Engineer: The site on this GSKIP domain-containing protein from Giardia intestinalis mixes greasy helical surface with charged side chains and a loop. How does a nanobody cover the hydrophobic part while satisfying the polar groups around it?

The target sequence is: MLMVAEELEYIRSRSAAGDFELIDVLDHNSTEATFTLRLHGVLFTVHLSEAGFKVLSPPEHATQIGYPTIEGLLMSQSQQFTDDFFAQVCSKLESGSKTS

The starting nanobody is: EVQLVESGGGVVQPGRSLRLSCAASGFTISDDGMHWVRQAPGKGLEWIGNINPNGGKNYNPSLKSLVTISRDDSTNTLYLQMNSLRAEDTAIYYCARLELGPGFDVYWGKGTLVTVSS

The two are predicted to dock like this:
């Protein structure tokens, strides 16, 4: 499915922007992918499929349900990611200029 | 020149629904992350949610059941649907173009005021 390739491209772009560190894409085809990322020193193995994003490891983070976005998954697994996401959005707006 | 113009605000009764619009010009809204934020009187900014370039949506967990973000690429317009409005939803609502991380430009509009009052 074309959607998997688009999701991986998006994930690579977010890693390049510093949201998390994409470590490796272990396996992928048209309908699923498995990749590893590091967030705040924790290494996550993540599976993407029609059911969404799921954490496979470490076991204390393993999820039963899929999340439709990588951000939604990471917010569900990390209060620090959630706090940083909110804080960055608000800080950028306060430091930026409003359009007329 | 990048411009973002919010509209659709006004005075509404509690329990009603309201759809806000954000007309974008100077860029294609599907190329960047687009966000809705609000600021209640005397409060700090509160993030409502975003839509990613690939169409994925994320919401502030405290608002998730009450709001829906959508995008119409043919009109270059971002929308915020708000349901079951409450007095605490009174705020100035802003749309914003931003990506997280260093070196990305930030643009946001002047906002549209929503007042929820009986």
């Amino acid at each position: 499915m074309l959607m998997v390739a688009e999701e991986l491209e998006y994930i690579r772009s977010r890693s390049a922007a510093g949201d998390f560190e994409l470590i490796d894409v272990l396996d992928h085809n048209s309908t699923e992918a498995t990749f590893t990322l590091r967030l705040h020193g924790v290494l996550f193995t993540v599976h993407l499929s029609e059911a969404g994003f799921k954490v496979l490891s470490p076991p204390e983070h393993a999820t039963q349900i899929g999340y439709p976005t990588i951000e939604g998954l990471l917010m569900s697994q990390s209060q620090q990611f959630t706090d940083d996401f909110f804080a960055q959005v608000c800080s950028k707006l306060e430091s930026g200029s409003k359009t007329s | 020149e990048v411009q973002l113009v919010e509209s659709g605000g006004g005075v509404v009764q509690p329990g009603r629904s309201l759809r806000l619009s954000c007309a974008a010009s100077g860029f294609t809204i599907s190329d960047d992350g687009m966000h809705w934020v609000r600021q209640a009187p005397g409060k700090g900014l509160e993030w409502i949610g975003n839509i990613n370039p690939n169409g994925g949506k994320n919401y502030n967990p405290s608002l998730k059941s009450l709001v829906t973000i959508s995008r119409d690429d043919s009109t270059n317009t971002l929308y915020l649907q708000m349901n079951s409005l409450r007095a605490e939803d009174t705020a100035i609502y802003y749309c914003a173009r931003l990506e997280l991380g260093p070196g990305f430009d930030v643009y946001w509009g002047k906002g549209t005021l929503v007042t929820v009052s009986s």

Analyst: Every structure and binding effect here comes from computation, not measurement. Numbering is sequential along each chain, not by an antibody scheme. Substitutions are always in the binder.

Engineer: Gly101 in CDR3 hydrogen-bonds through its backbone to target Gln88 and Lys92. Is Gly101 to Ala expected to increase affinity?

Analyst: No, essentially no change is expected. Alanine meets target Ala17 and keeps the Lys92 bond but loses the one to Gln88, perhaps an even trade. The starting design remains the current lead.

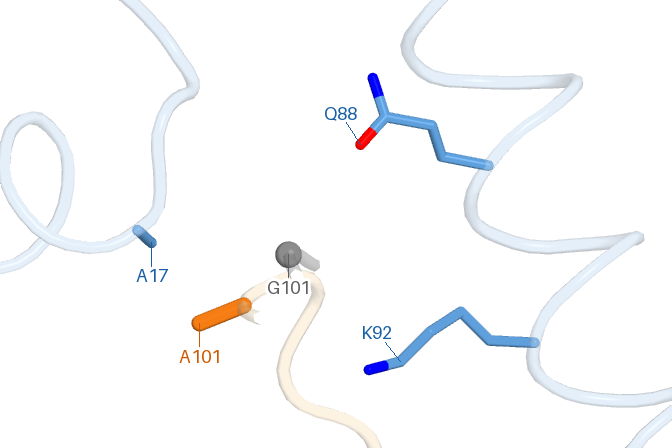
Gly101 to Ala, with the old residue gray, the new orange, and target Ala17, Gln88 and Lys92 blue. Each close-up shows one of several predicted models, with close polar atoms joined by dashes; only those that persist from model to model count as bonds in the text.

Engineer: Lys57 in CDR2 only grazes target Thr69. Is Lys57 to Ser favourable?

Analyst: It is predicted to be neutral, so lysine stays. Serine also grazes Thr69, suggesting a peripheral position, although binder Leu98 loses contact with target Val89.

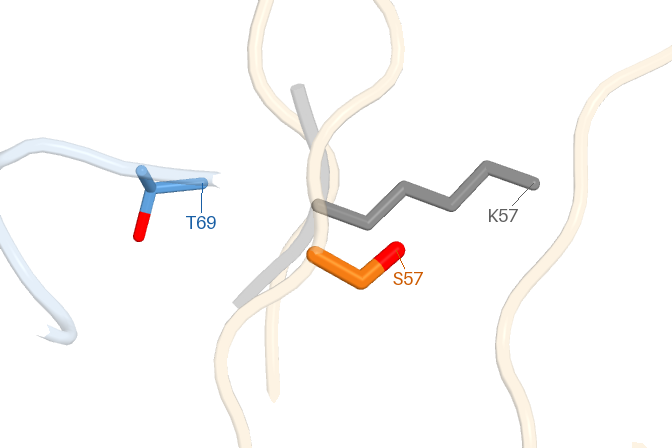
Lys57 to Ser beside target Thr69.

Engineer: Asn54 in CDR2 brushes target Glu7 and Tyr10. Does Asn54 to Arg make a weaker binder?

Analyst: A stronger one is predicted, in fact, and it becomes the current lead. Arginine lies against both residues and forms a salt bridge with Glu7. Its reach and positive charge probably suit this acidic stretch of helix.

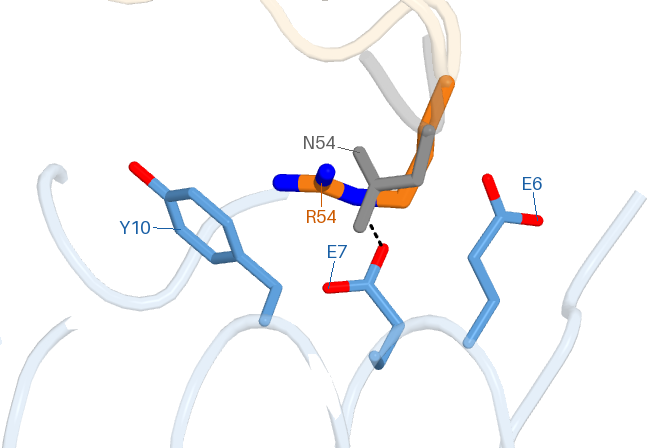
Asn54 to Arg with target Glu6, Glu7 and Tyr10.

Engineer: Report the expected outcome of Asn52 to Ser, Arg54 to Leu and Asn58 to Leu together. Asn52 skims target Thr69, Arg54 pairs with Glu7, and Asn58 hydrogen-bonds to Thr69 and the Gly72 backbone while touching Met75.

Analyst: Binding is predicted to be impaired. Ser52 has no stable partner, Leu54 touches target Glu6 and Glu7, and Leu58 meets Glu71, Met75 and Phe85. Greasy contacts may not repay the lost polar bonds, but the blame cannot be divided.

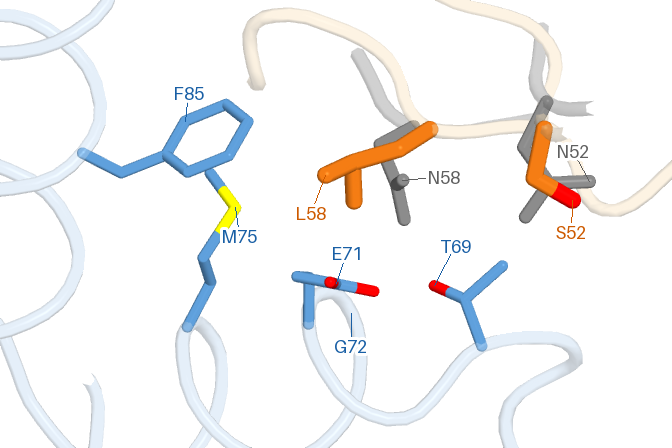
Asn58 to Leu and Asn52 to Ser with target Thr69, Glu71, Gly72, Met75 and Phe85.

Engineer: Does Arg54 to Lys with Leu100 to Tyr and Val106 to Thr retain, exceed or fall short of the current lead's binding? Arg54 bridges to target Glu7, Leu100 nestles against Arg14, Phe85, Gln88 and Val89, and Val106 against Lys92, Leu93 and Gly96.

Analyst: It is predicted to fall short. Lys54 pairs with target Glu6 instead, Tyr100 loses Gln88 and a backbone bond to Arg14, and Thr106 keeps valine's contacts. Either of the first two could be responsible.

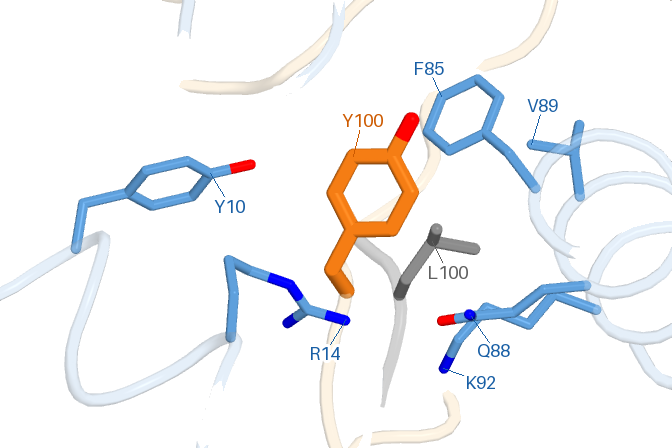
Leu100 to Tyr among target Arg14, Phe85, Gln88 and Val89.

Engineer: Characterise Asn58 to Gln, which lengthens the amide bonded to target Thr69 and Gly72.

Analyst: Unfavourable: modelled binding suffers. Glutamine keeps the Thr69 bond and touches Gly72 and Met75, but loses the bond to the Gly72 backbone. The extra methylene probably spoils a close fit.

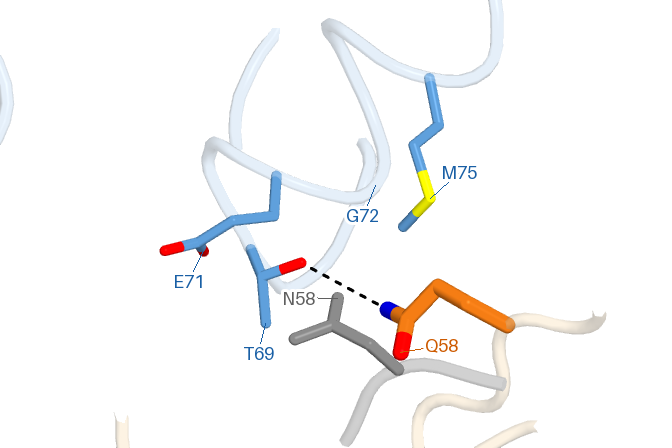
Asn58 to Gln with target Thr69, Gly72 and Met75.

Engineer: Arg54 rests on target Glu7 and Tyr10. Is Arg54 to Tyr expected to increase affinity?

Analyst: No, a large decrease is expected. No reliable bound arrangement emerges, so losing the salt bridge is only a plausible explanation.

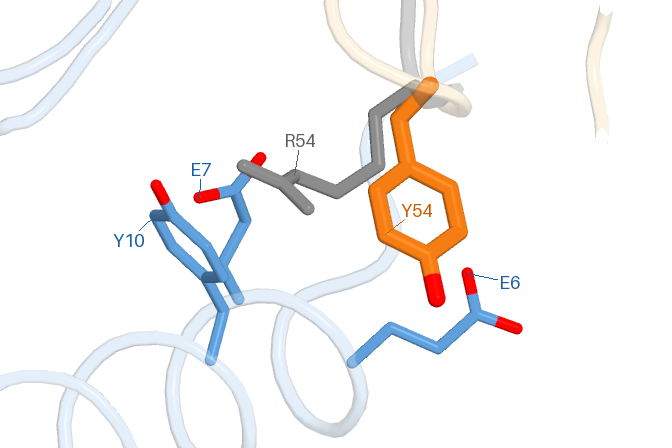
Arg54 to Tyr near target Glu6, Glu7 and Tyr10.

Engineer: In the current lead, Gly101 offers just a backbone bond to target Lys92. Is Gly101 to Gln favourable?

Analyst: Yes, the prediction is favourable, and glutamine is carried forward. It keeps that bond and reaches target Tyr10 and Ser13, while binder Leu100 gains a backbone bond to Lys92. Covering helix surface that alanine does not reach probably helps.

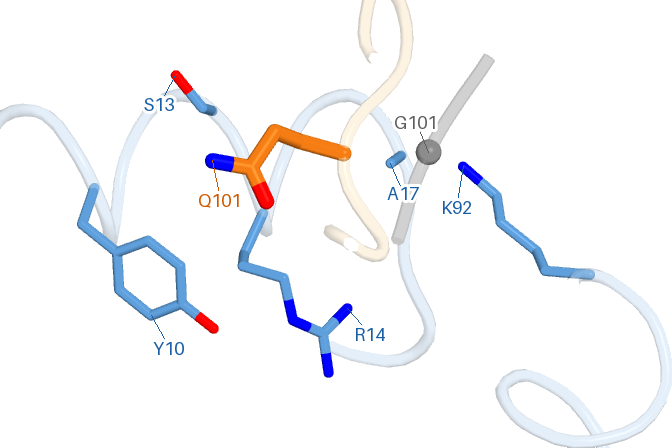
Gly101 to Gln with target Tyr10, Ser13 and Lys92.

Engineer: Asn58 still bonds to target Thr69 and Gly72. Does Asn58 to His weaken binding?

Analyst: Yes, a much weaker binder is predicted, with no trustworthy placement on the target. The ring may be too bulky where the short amide fits.

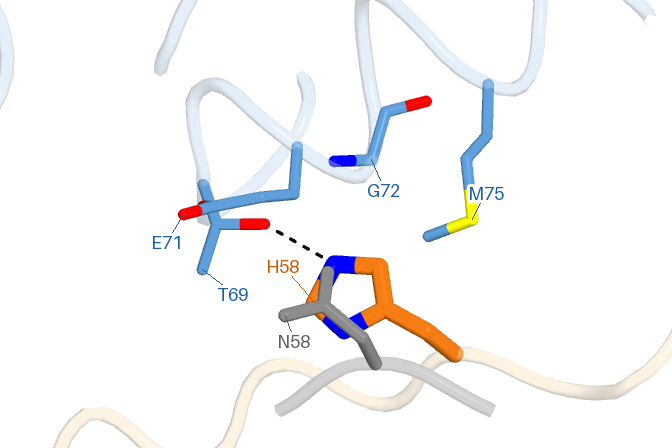
Asn58 to His near target Thr69, Gly72 and Met75.

Engineer: Report the expected outcome of Arg54 to Ile, Leu98 to Arg and Gln101 to Tyr. Arg54 contacts target Glu6, Glu7 and Tyr10; Leu98 covers Val89, Lys92 and Leu93; Gln101 touches Tyr10 and Ser13.

Analyst: Impaired binding is expected, and the nanobody shifts. Ile54 lacks the salt bridge, and Tyr101 moves to target Ala16 and Ala17. Arg98 bonds with target Asp19 and Gln88 but approaches the like-charged Arg14. Binder Trp47 also loses target Met75 and Val89. Disrupted hydrophobic packing may contribute, though no substitution is isolated.

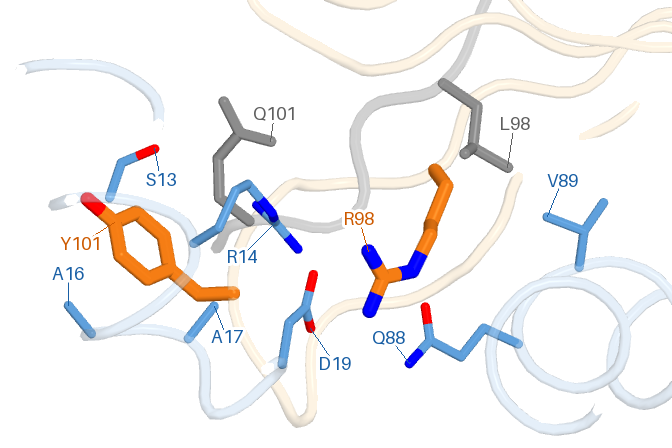
Gln101 to Tyr and Leu98 to Arg with target Arg14, Ala16, Ala17, Asp19 and Gln88.

Engineer: Leu98 spans target Val89, Lys92 and Leu93. Does Leu98 to Val retain, exceed or fall short of the current lead's binding?

Analyst: It falls far short in the prediction. Valine reaches only Leu93, and binder Leu45 and Gln101 lose target Cys90 and Ser13, respectively. Hydrophobicity apparently needs enough length here.

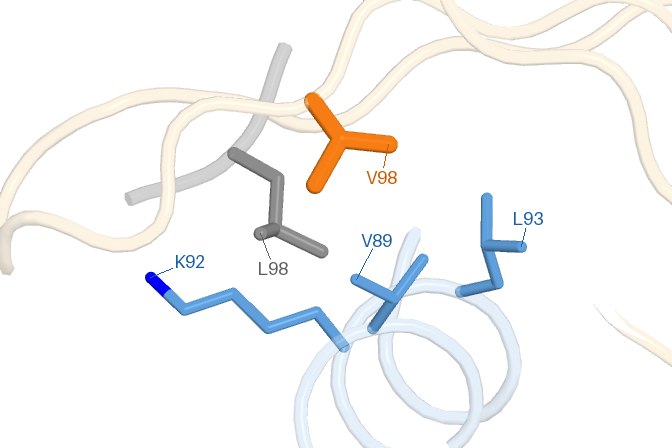
Leu98 to Val against target Val89, Lys92 and Leu93.

Engineer: Characterise Gly33 to Asp, Gln101 to Val and Val106 to Thr together. Gly33 in CDR1 has no lasting contact, Gln101 touches target Tyr10 and Ser13, and Val106 lies along Lys92, Leu93 and Gly96, bonding backbone to backbone with Ser97.

Analyst: Favourable: predicted binding improves greatly, and all three enter the current lead. Val101 touches target Tyr10, Ser13 and Arg14 but drops its backbone bond to Lys92, while binder Pro102 gains target Ala16. Thr106 preserves the old contacts, and Asp33 finds no steady partner. Better helix packing is plausible, but the contacts hardly explain so large a gain or assign the credit.

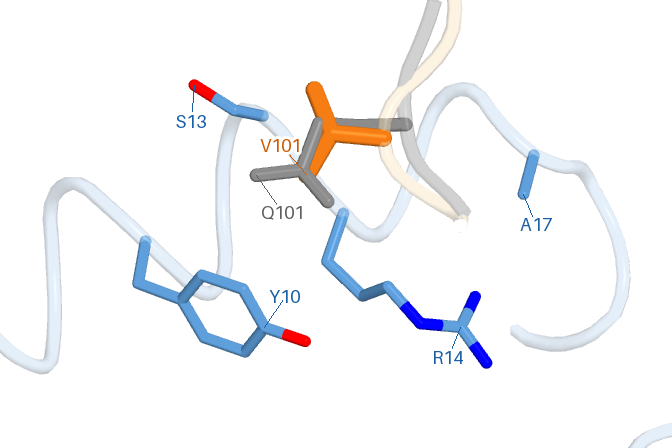
Gln101 to Val with target Tyr10, Ser13 and Arg14.

Engineer: Is Val101 to His expected to increase affinity, given valine's hold on target Tyr10, Ser13 and Arg14?

Analyst: No, a decrease is expected. Histidine keeps only Ser13, perhaps because its rigid ring cannot settle against the helix.

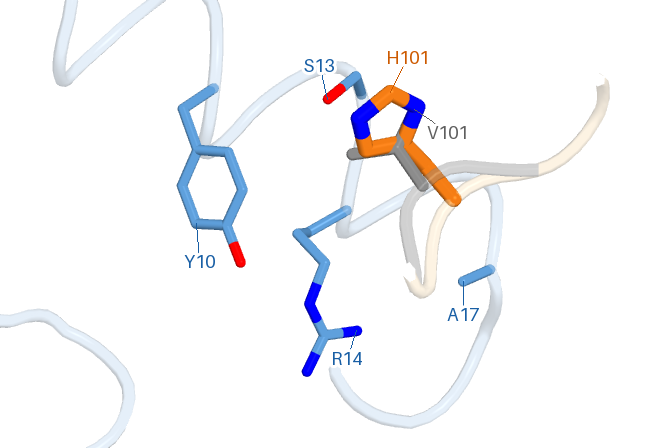
Val101 to His with target Tyr10, Ser13 and Arg14.

Engineer: Is combining Asn52 to Gly, Arg54 to Ser and Gly56 to Phe favourable? Asn52 and Gly56 only skim target Thr69, while Arg54 bridges to Glu7.

Analyst: No, it is predicted to be strongly unfavourable. Phe56 meets target Pro68 and Thr69, but Gly52 and Ser54 make no lasting contact. Losing arginine is a likely contributor, though not separable here.

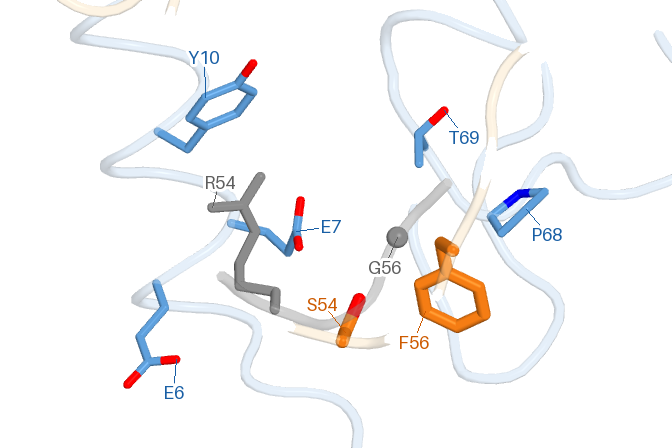
Arg54 to Ser and Gly56 to Phe with target Glu7, Tyr10, Pro68 and Thr69.

Engineer: Do Asn52 to Thr, Asn58 to His and Tyr107 to His together weaken binding? Asn52 brushes target Thr69, Asn58 bonds to Thr69 and Gly72, and Tyr107 rests on Ser97 and Thr99.

Analyst: Yes, computed binding is far weaker. Thr52 has no steady partner, His107 keeps only target Thr99, and binder Arg54 and Thr106 lose target Glu6 and Gly96, respectively. Yet His58 retains both hydrogen bonds and binder Leu45 gains packing, so contacts explain this only partly.

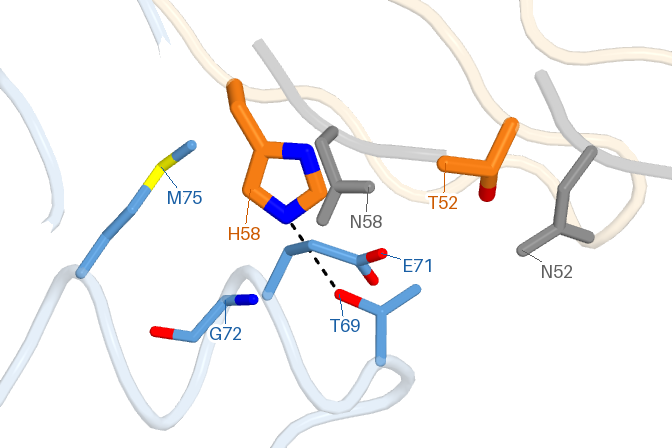
Asn58 to His and Asn52 to Thr with target Thr69, Gly72 and Met75.

Engineer: Report the expected outcome of Arg54 to Gly, removing the side chain that lies across target Glu6, Glu7 and Tyr10.

Analyst: Severely impaired binding is expected, and no dependable complex is modelled. Presumably glycine forfeits both charge pairing and packing.

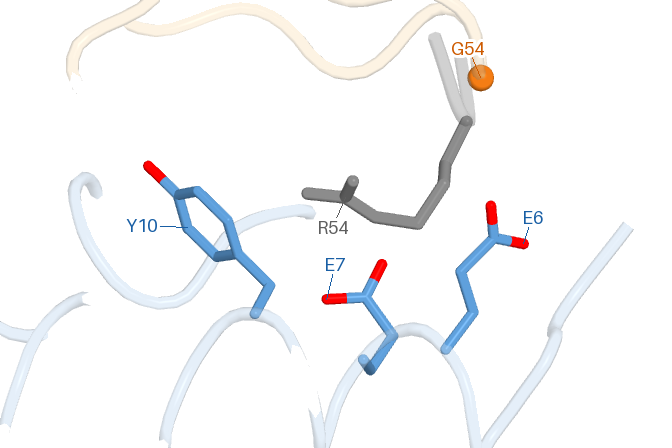
Arg54 to Gly near target Glu6, Glu7 and Tyr10.

Engineer: Which design ranks highest overall?

Analyst: The one carrying Gly33 to Asp, Asn54 to Arg, Gly101 to Val and Val106 to Thr, predicted to bind far better than the start.

Its sequence is: EVQLVESGGGVVQPGRSLRLSCAASGFTISDDDMHWVRQAPGKGLEWIGNINPRGGKNYNPSLKSLVTISRDDSTNTLYLQMNSLRAEDTAIYYCARLELVPGFDTYWGKGTLVTVSS

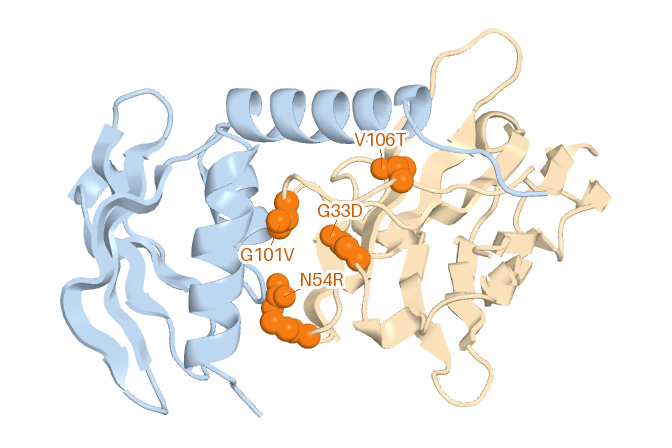
The final complex, with the target pale blue, the binder pale orange and side chains differing from the start as orange spheres.

Engineer: What does this target want from a binder?

Analyst: The predictions favour hydrophobic cover over the target helix from Phe85 to Leu93, supplied by binder Leu98 and Leu100 with framework Val37, Leu45, Trp47 and Trp108, although those four are never varied. Backbone bonds hold the adjoining target loop.

On the binder, they favour arginine at 54 facing target Glu7, asparagine's short amide at 58, leucine's reach at 98, and a side chain at 101 that meets target Tyr10 and Ser13, such as glutamine or valine. Asp33 and Thr106 have support only alongside Val101. They argue against shortening Leu98, enlarging Asn58, putting a ring at 101 or giving up Arg54.